The starting design is a 124-residue nanobody set against hydroxymethylglutaryl-CoA reductase from Thermotogota, possibly a single domain of the enzyme. All structures and binding outcomes here come from computation, not measurement.

Target sequence: MLVPKNLVNQVYRVGSMKVGEEGLSMEFKNPFTSATIRKFKEIKIDETVFPLERLKMIVEGRTFCGEDENIPLPVGKIMRMILEGYRKPGNHVIEMVITTREIGDLRFKVEDSAGEKQGV

Starting nanobody: QVQLVESGGGLVQAGGSLKVSCAASGRTSGIIYTAWFRQAPGKEREFVSGILRDGRTVYADSVKGRFTISRDNTKNTVSLQMDSLKPEDTAVYYCAALVRLRGSGDEDTAEIYWGQGTQVTVSS

Co-folded model of the target and the binder:
Amino acid sequence: MLVPKNLVNQVYRVGSMKVGEEGLSMEFKNPFTSATIRKFKEIKIDETVFPLERLKMIVEGRTFCGEDENIPLPVGKIMRMILEGYRKPGNHVIEMVITTREIGDLRFKVEDSAGEKQGV
Amino acid sequence: QVQLVESGGGLVQAGGSLKVSCAASGRTSGIIYTAWFRQAPGKEREFVSGILRDGRTVYADSVKGRFTISRDNTKNTVSLQMDSLKPEDTAVYYCAALVRLRGSGDEDTAEIYWGQGTQVTVSS
């Protein structure tokens, strides 16, 4: 199921995209319902498939990788996502396909601009 | 479309009760999740409660034990019973529906529809 941009912008923290020491990071906050990411099927950055083994996620201080199953997403909590080793600044489009326990497969795009300095 | 119309808002004293309702019309068979949000002046819209098609319910911590979400499928209506109301519950209450729409090819599209909101005011 394709998720439209106006709904994505209610989940994605616009302006959170940054290039840091670990890679490209961004933040999501689930406002709708407690959910479980059963798995990631695919992630792309700027139309190029990004390897799931290099995808890191941090939820409530716990670290997950993109190959992990059953990643919890409690309502109102922040997930920080990192594309490890990806350090290109500027505008990026991230496309994700995830399987959720609650509502099945979701496909959505995130667009943001990553600054060259932390905290800008 | 889906059209959502909230009703039942009003003025109530602290400790009182109020029921808000969300009537869905149009292509309602695609609704997979219905939720209540609220927005107080100068604050972000926040989640209150939701109900999945399968009947599972979710509540924000601030309303657990005081609010009850329910659904009447014969009327396409989702209601929020609000008990033990506090001044902090004062807000515009919005209904939202997540809808699965049939897409071209083999992929459906998600859409979200919002109601106009109904004002709930809790006085001291």

Numbering runs sequentially along each chain, with no antibody scheme. The binder's CDR3 lies along the target's N-terminus, where Asp108 and Ala110 make backbone hydrogen bonds with target Leu2. Binder Tyr33, Phe37, Phe47 and Ile112 gather around target Phe32, and Tyr33 also hydrogen-bonds to its backbone. Elsewhere, binder Glu107 forms a salt bridge with target Arg107, and binder Arg56 rests on target Glu102.

## Step 1: positions 33, 52 and 100

With tyrosine 33 changed to asparagine, leucine 52 to histidine and arginine 100 to threonine, the nanobody is predicted to bind more weakly. Tyr33 lies against target Phe32 and Thr33 in the starting design, Leu52 grazes target Ile103, and Arg100 covers target Met1. The variant has no reliable pose, so the loss cannot be traced to any one replacement.

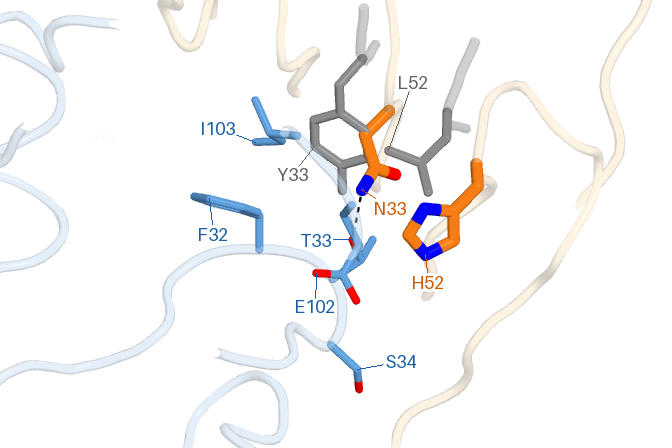
Tyrosine 33 to asparagine and leucine 52 to histidine near target Phe32, Thr33 and Ile103, with old side chains gray, new ones orange and target residues blue. Throughout, dashed lines are the polar contacts of just the one model drawn; the discussion ignores those that don't recur across predictions.

## Step 2: positions 33 and 112

Changing tyrosine 33 and isoleucine 112 both to phenylalanine disfavors binding in the model. The first removes a hydroxyl, and the second puts a rigid ring where isoleucine meets target Leu7 and Phe32. Either could matter, but the placement is too uncertain to say. The starting design remains the current lead.

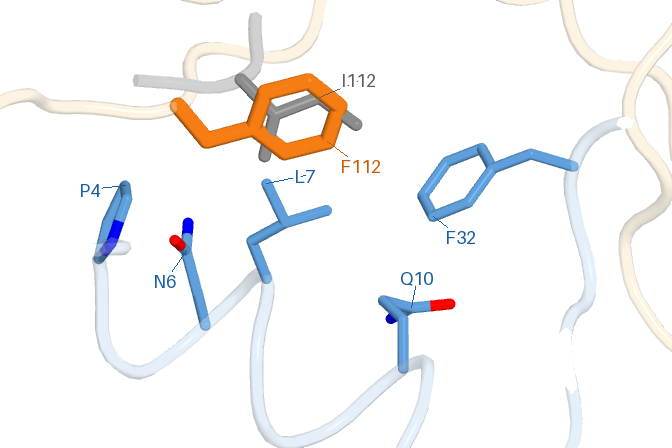
Isoleucine 112 to phenylalanine, with target Leu7, Gln10 and Phe32.

## Step 3: position 98

Per the model, leucine 98 to glycine severely impairs recognition of the target. Leu98 only brushes target Leu7 and Ile103, yet without it no dependable pose emerges. Those light contacts hardly explain the loss; the leucine may also support the shape of CDR3, which glycine would loosen.

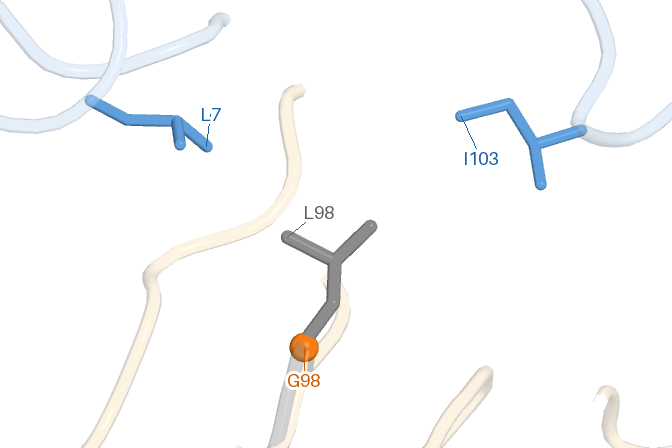
Leucine 98 to glycine, laid onto the earlier design's pose beside target Leu7 and Ile103.

## Step 4: positions 58 and 110

Valine 58 to aspartate with alanine 110 to isoleucine is predicted to enhance affinity. Where valine skims target Thr33 and Ser34, aspartate hydrogen-bonds to the threonine and to the serine's backbone. Ile110 keeps the backbone bond to target Leu2 and packs against Val3, where alanine lay against Met1. Each plausibly suits its surroundings, one polar and one hydrophobic, and the pair becomes the current lead.

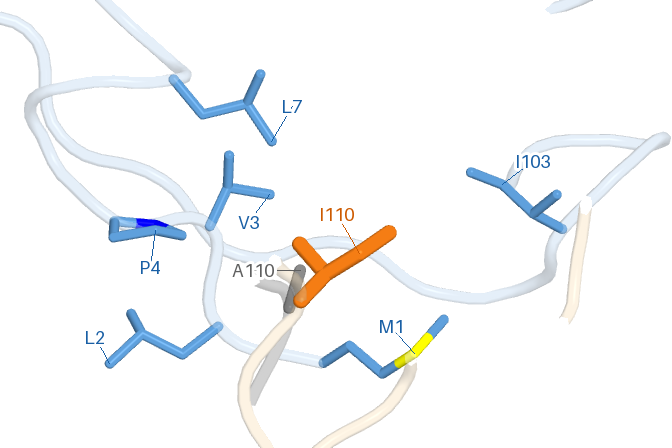
Alanine 110 to isoleucine, with target Met1, Leu2, Val3 and Leu7.

## Step 5: positions 56, 109 and 110

After arginine 56 goes to tyrosine, threonine 109 to valine and isoleucine 110 to glutamine, predicted binding is much weaker. In the current lead these touch target Glu102, Leu2 and Val3, respectively. The variant cannot be placed reliably, though losing a positive charge near a glutamate and putting an amide in a hydrophobic spot are both plausible costs.

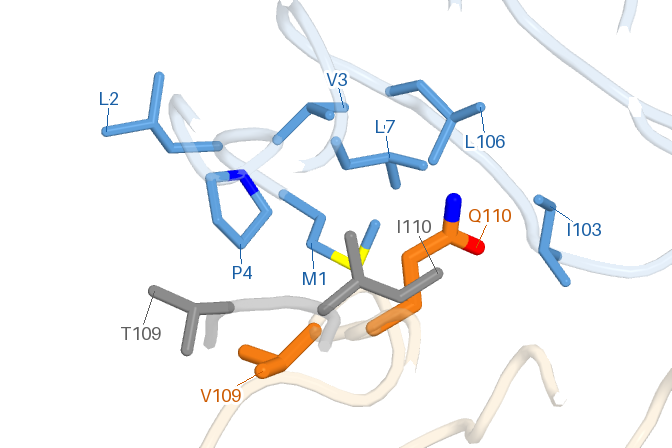
Isoleucine 110 to glutamine and threonine 109 to valine, with target Leu2, Val3 and Pro4.

## Step 6: positions 56, 108 and 110

Arginine 56 to asparagine, aspartate 108 to proline and isoleucine 110 to alanine together work against predicted binding. Both backbone bonds to target Leu2 survive, even with proline. However, Asn56 no longer reaches target Glu102, Ala110 trades target Val3 for Met1, and binder Ile32 loses its contact with target Ile103. The cost probably lies in side-chain contacts.

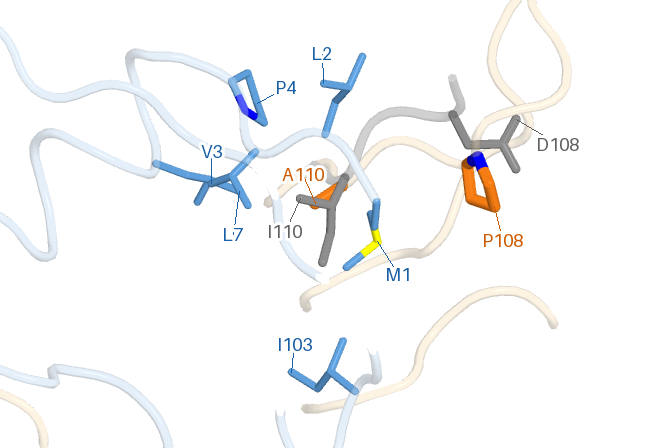
Isoleucine 110 to alanine and aspartate 108 to proline, with target Met1, Leu2 and Val3.

## Step 7: position 33

According to the model, tyrosine 33 to glycine improves recognition. In the current lead the tyrosine packs on target Thr33, without its original hydrogen bond. Glycine scarcely touches the target, but binder Ala35 now reaches target Phe32, and binder Leu98 settles against target Phe32 and Ile103. The ring seems to have been holding its neighbors away from the target. Gly33 is carried forward.

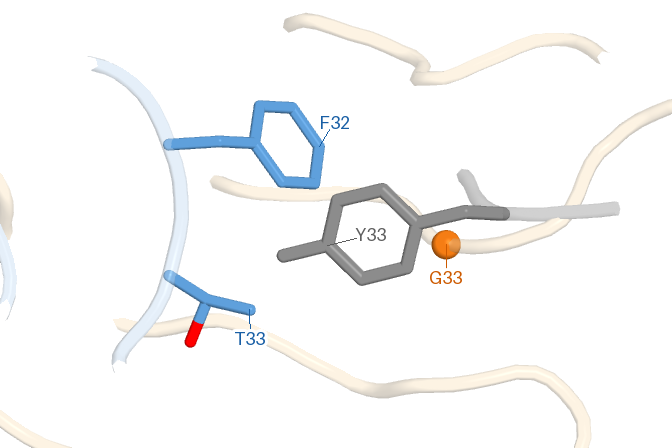
Tyrosine 33 to glycine, with target Phe32 and Thr33.

## Step 8: positions 32, 111 and 112

The computed verdict on isoleucine 32 to arginine, glutamate 111 to aspartate and isoleucine 112 to leucine is higher affinity. Arg32 only grazes target Ile103, where isoleucine packed on it and on Met1. Asp111 stays on target Pro4 but drops the hydrogen bond to Asn6, while Leu112 keeps target Leu7 and Phe32. Binder Arg56 gains a hydrogen bond to target Thr36, but binder Asp58 and Ile110 each give up a contact. This mixed picture does not explain the gain. All three replacements join the current lead.

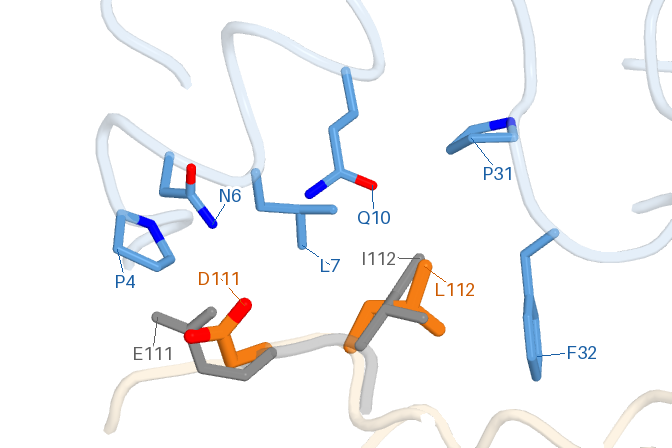
Isoleucine 112 to leucine and glutamate 111 to aspartate, with target Pro4, Asn6, Leu7 and Phe32.

## Step 9: positions 54 and 58

Following aspartate 54 to tyrosine and aspartate 58 to leucine, the binder is expected to bind far more weakly. No trustworthy pose remains. Asp54 only brushes target Glu102 in the current lead, whereas Asp58 hydrogen-bonds to target Ser34, which a leucine side chain cannot do. That is a plausible cause, though the bulky tyrosine may contribute.

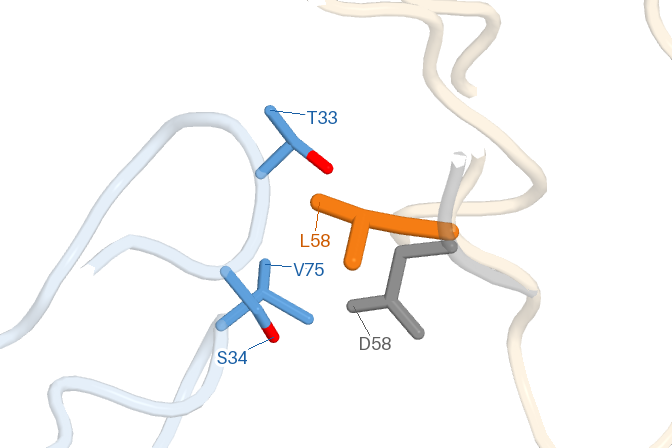
Aspartate 58 to leucine, laid onto the earlier design's pose near target Thr33, Ser34 and Val75.

## Step 10: positions 34, 50 and 100

Threonine 34 to isoleucine, glycine 50 to tyrosine and arginine 100 to tyrosine strongly disfavor binding in the model. Binder Thr34 and Gly50 sit at the edge of contact with target Phe32 and Thr33, and Arg100 lies on target Met1. Added bulk could crowd the target's Phe32 loop, but without a settled pose that is conjecture.

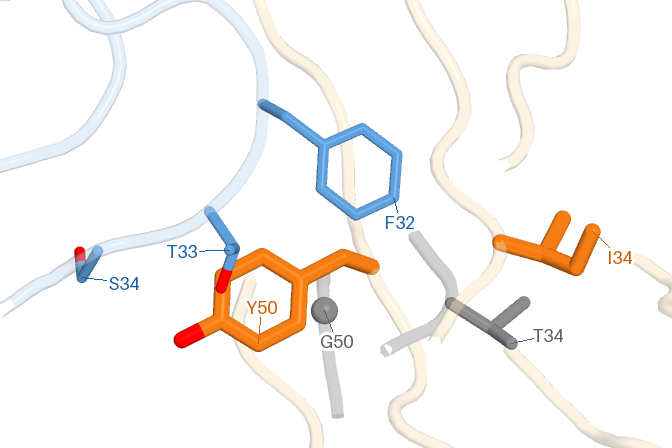
Glycine 50 to tyrosine and threonine 34 to isoleucine, with target Phe32, Thr33 and Ser34.

## Step 11: position 109

Per the model, threonine 109 to valine leaves recognition about the same. The two side chains are similar in shape, and the contact simply shifts from target Leu2 to Pro4. The current lead keeps its threonine.

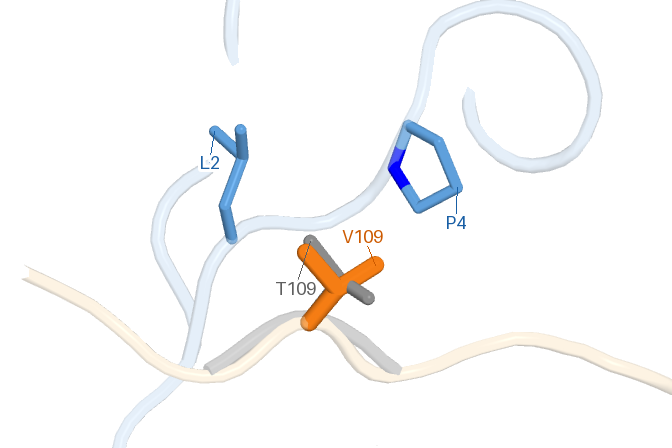
Threonine 109 to valine, with target Leu2 and Pro4.

## Step 12: positions 54, 57 and 100

Aspartate 54 to serine, threonine 57 to isoleucine and arginine 100 to proline are computed to raise affinity. Their own contacts hardly change: Ser54 still skims target Glu102, Ile57 stays clear of the target, and Pro100 still covers target Met1. Nearby, binder Arg56 gains packing on target Ser34 and Ala35, and binder Asp58 on that same serine. Removing a negative charge near Glu102 or stiffening CDR3 might help, but neither is tested alone. This becomes the current lead.

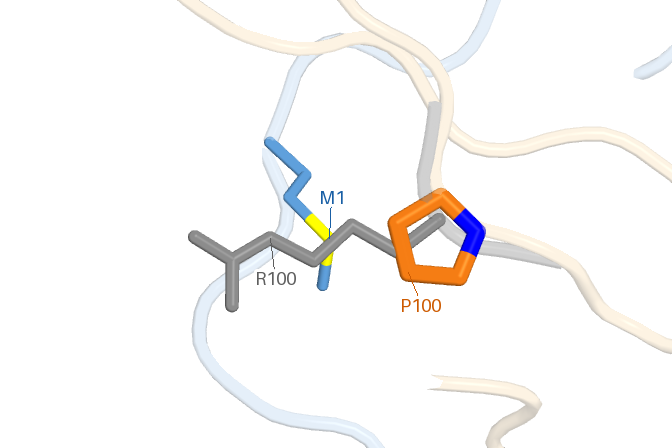
Arginine 100 to proline, with target Met1.

## Step 13: position 112

With leucine 112 changed to phenylalanine, predicted binding falls sharply. The ring touches target Leu7 and Phe32 just as leucine does. Binder Leu52 and Asp58 even gain contacts, while binder Arg56 loses target Ala35, so contacts alone do not account for the drop. Taken with step 2, it suggests that this site fits a branched aliphatic side chain better than a ring.

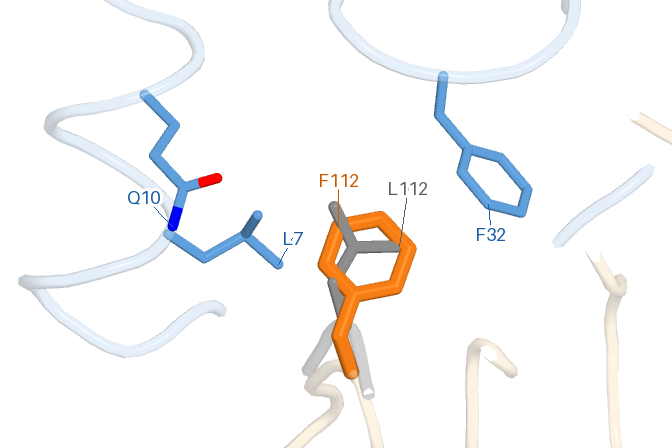
Leucine 112 to phenylalanine, with target Leu7, Gln10 and Phe32.

## Step 14: positions 34, 58 and 111

Threonine 34 to leucine, aspartate 58 to asparagine and aspartate 111 to histidine weigh heavily against predicted binding. In the current lead these lie by target Phe32, Ser34 and Pro4, respectively. The variant enlarges position 34 and removes two negative charges, and its pose is too uncertain to separate the effects.

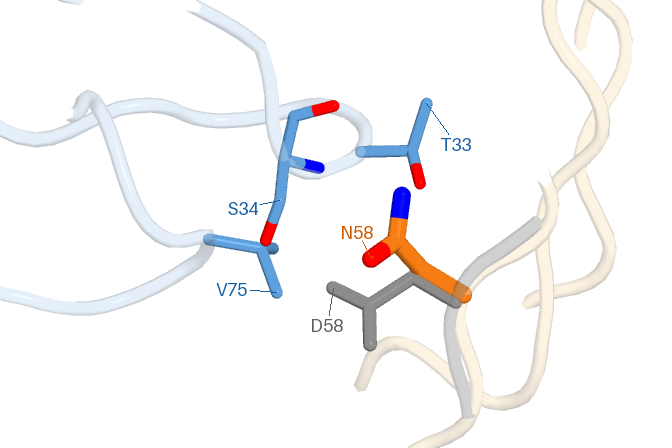
Aspartate 58 to asparagine, laid onto the earlier design's pose near target Thr33, Ser34 and Val75.

## Step 15: positions 33, 56 and 107

In the model, glycine 33 to phenylalanine, arginine 56 to histidine and glutamate 107 to tyrosine greatly impair recognition. With a ring back at 33, resting on target Thr33, binder Ala35 loses target Phe32. His56 keeps none of arginine's contacts, including its salt bridge to target Glu102. Tyr107 hydrogen-bonds to target Arg107 but gives up the salt bridge and its hold on target Met1 and Leu2. Any of the three could be costly.

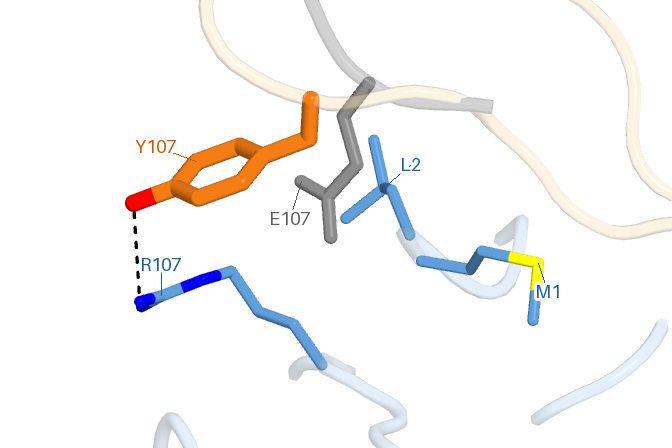
Glutamate 107 to tyrosine, with target Met1, Leu2 and Arg107.

## Step 16: position 109

Threonine 109 to valine, now in the current lead from step 12, is predicted to be about neutral for affinity. Valine keeps target Leu2 and adds Pro4, apparently to little effect. Threonine stays.

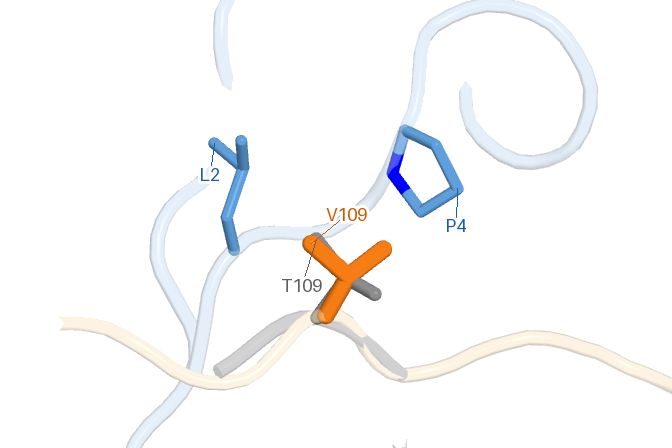
Threonine 109 to valine beside target Leu2 and Pro4.

## Step 17: position 96

Following alanine 96 to tryptophan, the binder is expected to bind much more weakly. Alanine only skirts target Phe32, whereas tryptophan packs against it. But binder Ala35 loses that phenylalanine, and binder Thr109 slips from target Leu2 to Pro4. The indole probably intrudes on space the target's ring needs.

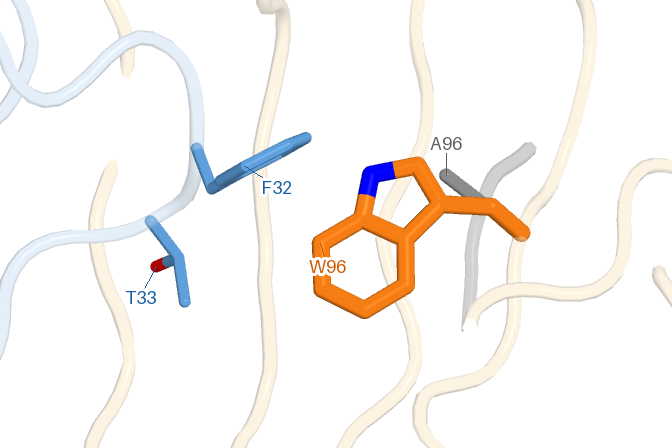
Alanine 96 to tryptophan, with target Phe32 and Thr33.

## The resulting design

The best design is the one from step 12, carrying the replacements of steps 4, 7, 8 and 12. It is predicted to bind far better than the start, with a confidently modelled interface.

Final nanobody: QVQLVESGGGLVQAGGSLKVSCAASGRTSGIRGTAWFRQAPGKEREFVSGILRSGRIDYADSVKGRFTISRDNTKNTVSLQMDSLKPEDTAVYYCAALVPLRGSGDEDTIDLYWGQGTQVTVSS

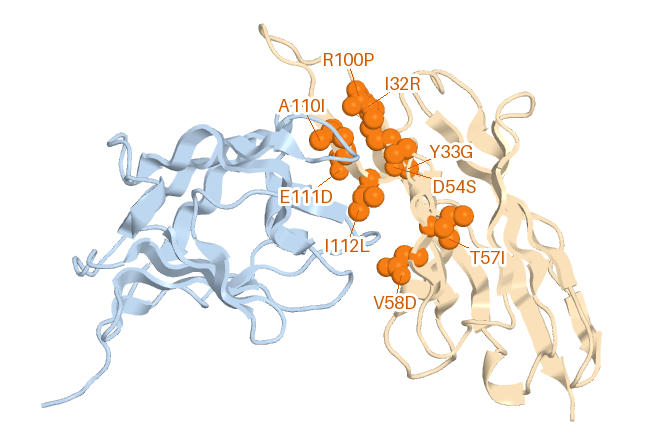
The whole final complex, with the target pale blue, the binder pale orange and side chains that differ from the start as orange spheres.

## What this target wants

The predictions favor a roomy hydrophobic cradle for target Phe32, formed by binder Ala35, Phe37, Phe47, Leu98 and Leu112. Single replacements give the firmest guidance: glycine over tyrosine at 33, leucine over glycine at 98, leucine over phenylalanine at 112, and alanine over tryptophan at 96.

Along the target's N-terminus, they favor backbone pairing from binder positions 108 and 110 to Leu2, with a hydrophobic Ile110 against target Met1, Val3 and Leu106. Position 109 takes threonine or valine about equally.

Around this core, the favored design pairs binder Arg56 with target Glu102 and Thr36, binder Asp58 with target Ser34, and binder Glu107 with target Arg107. These preferences are less certain, since those positions change only in combination with others. The predictions argue against stripping these polar partners, and against adding bulk around target Phe32, even when it makes a new contact.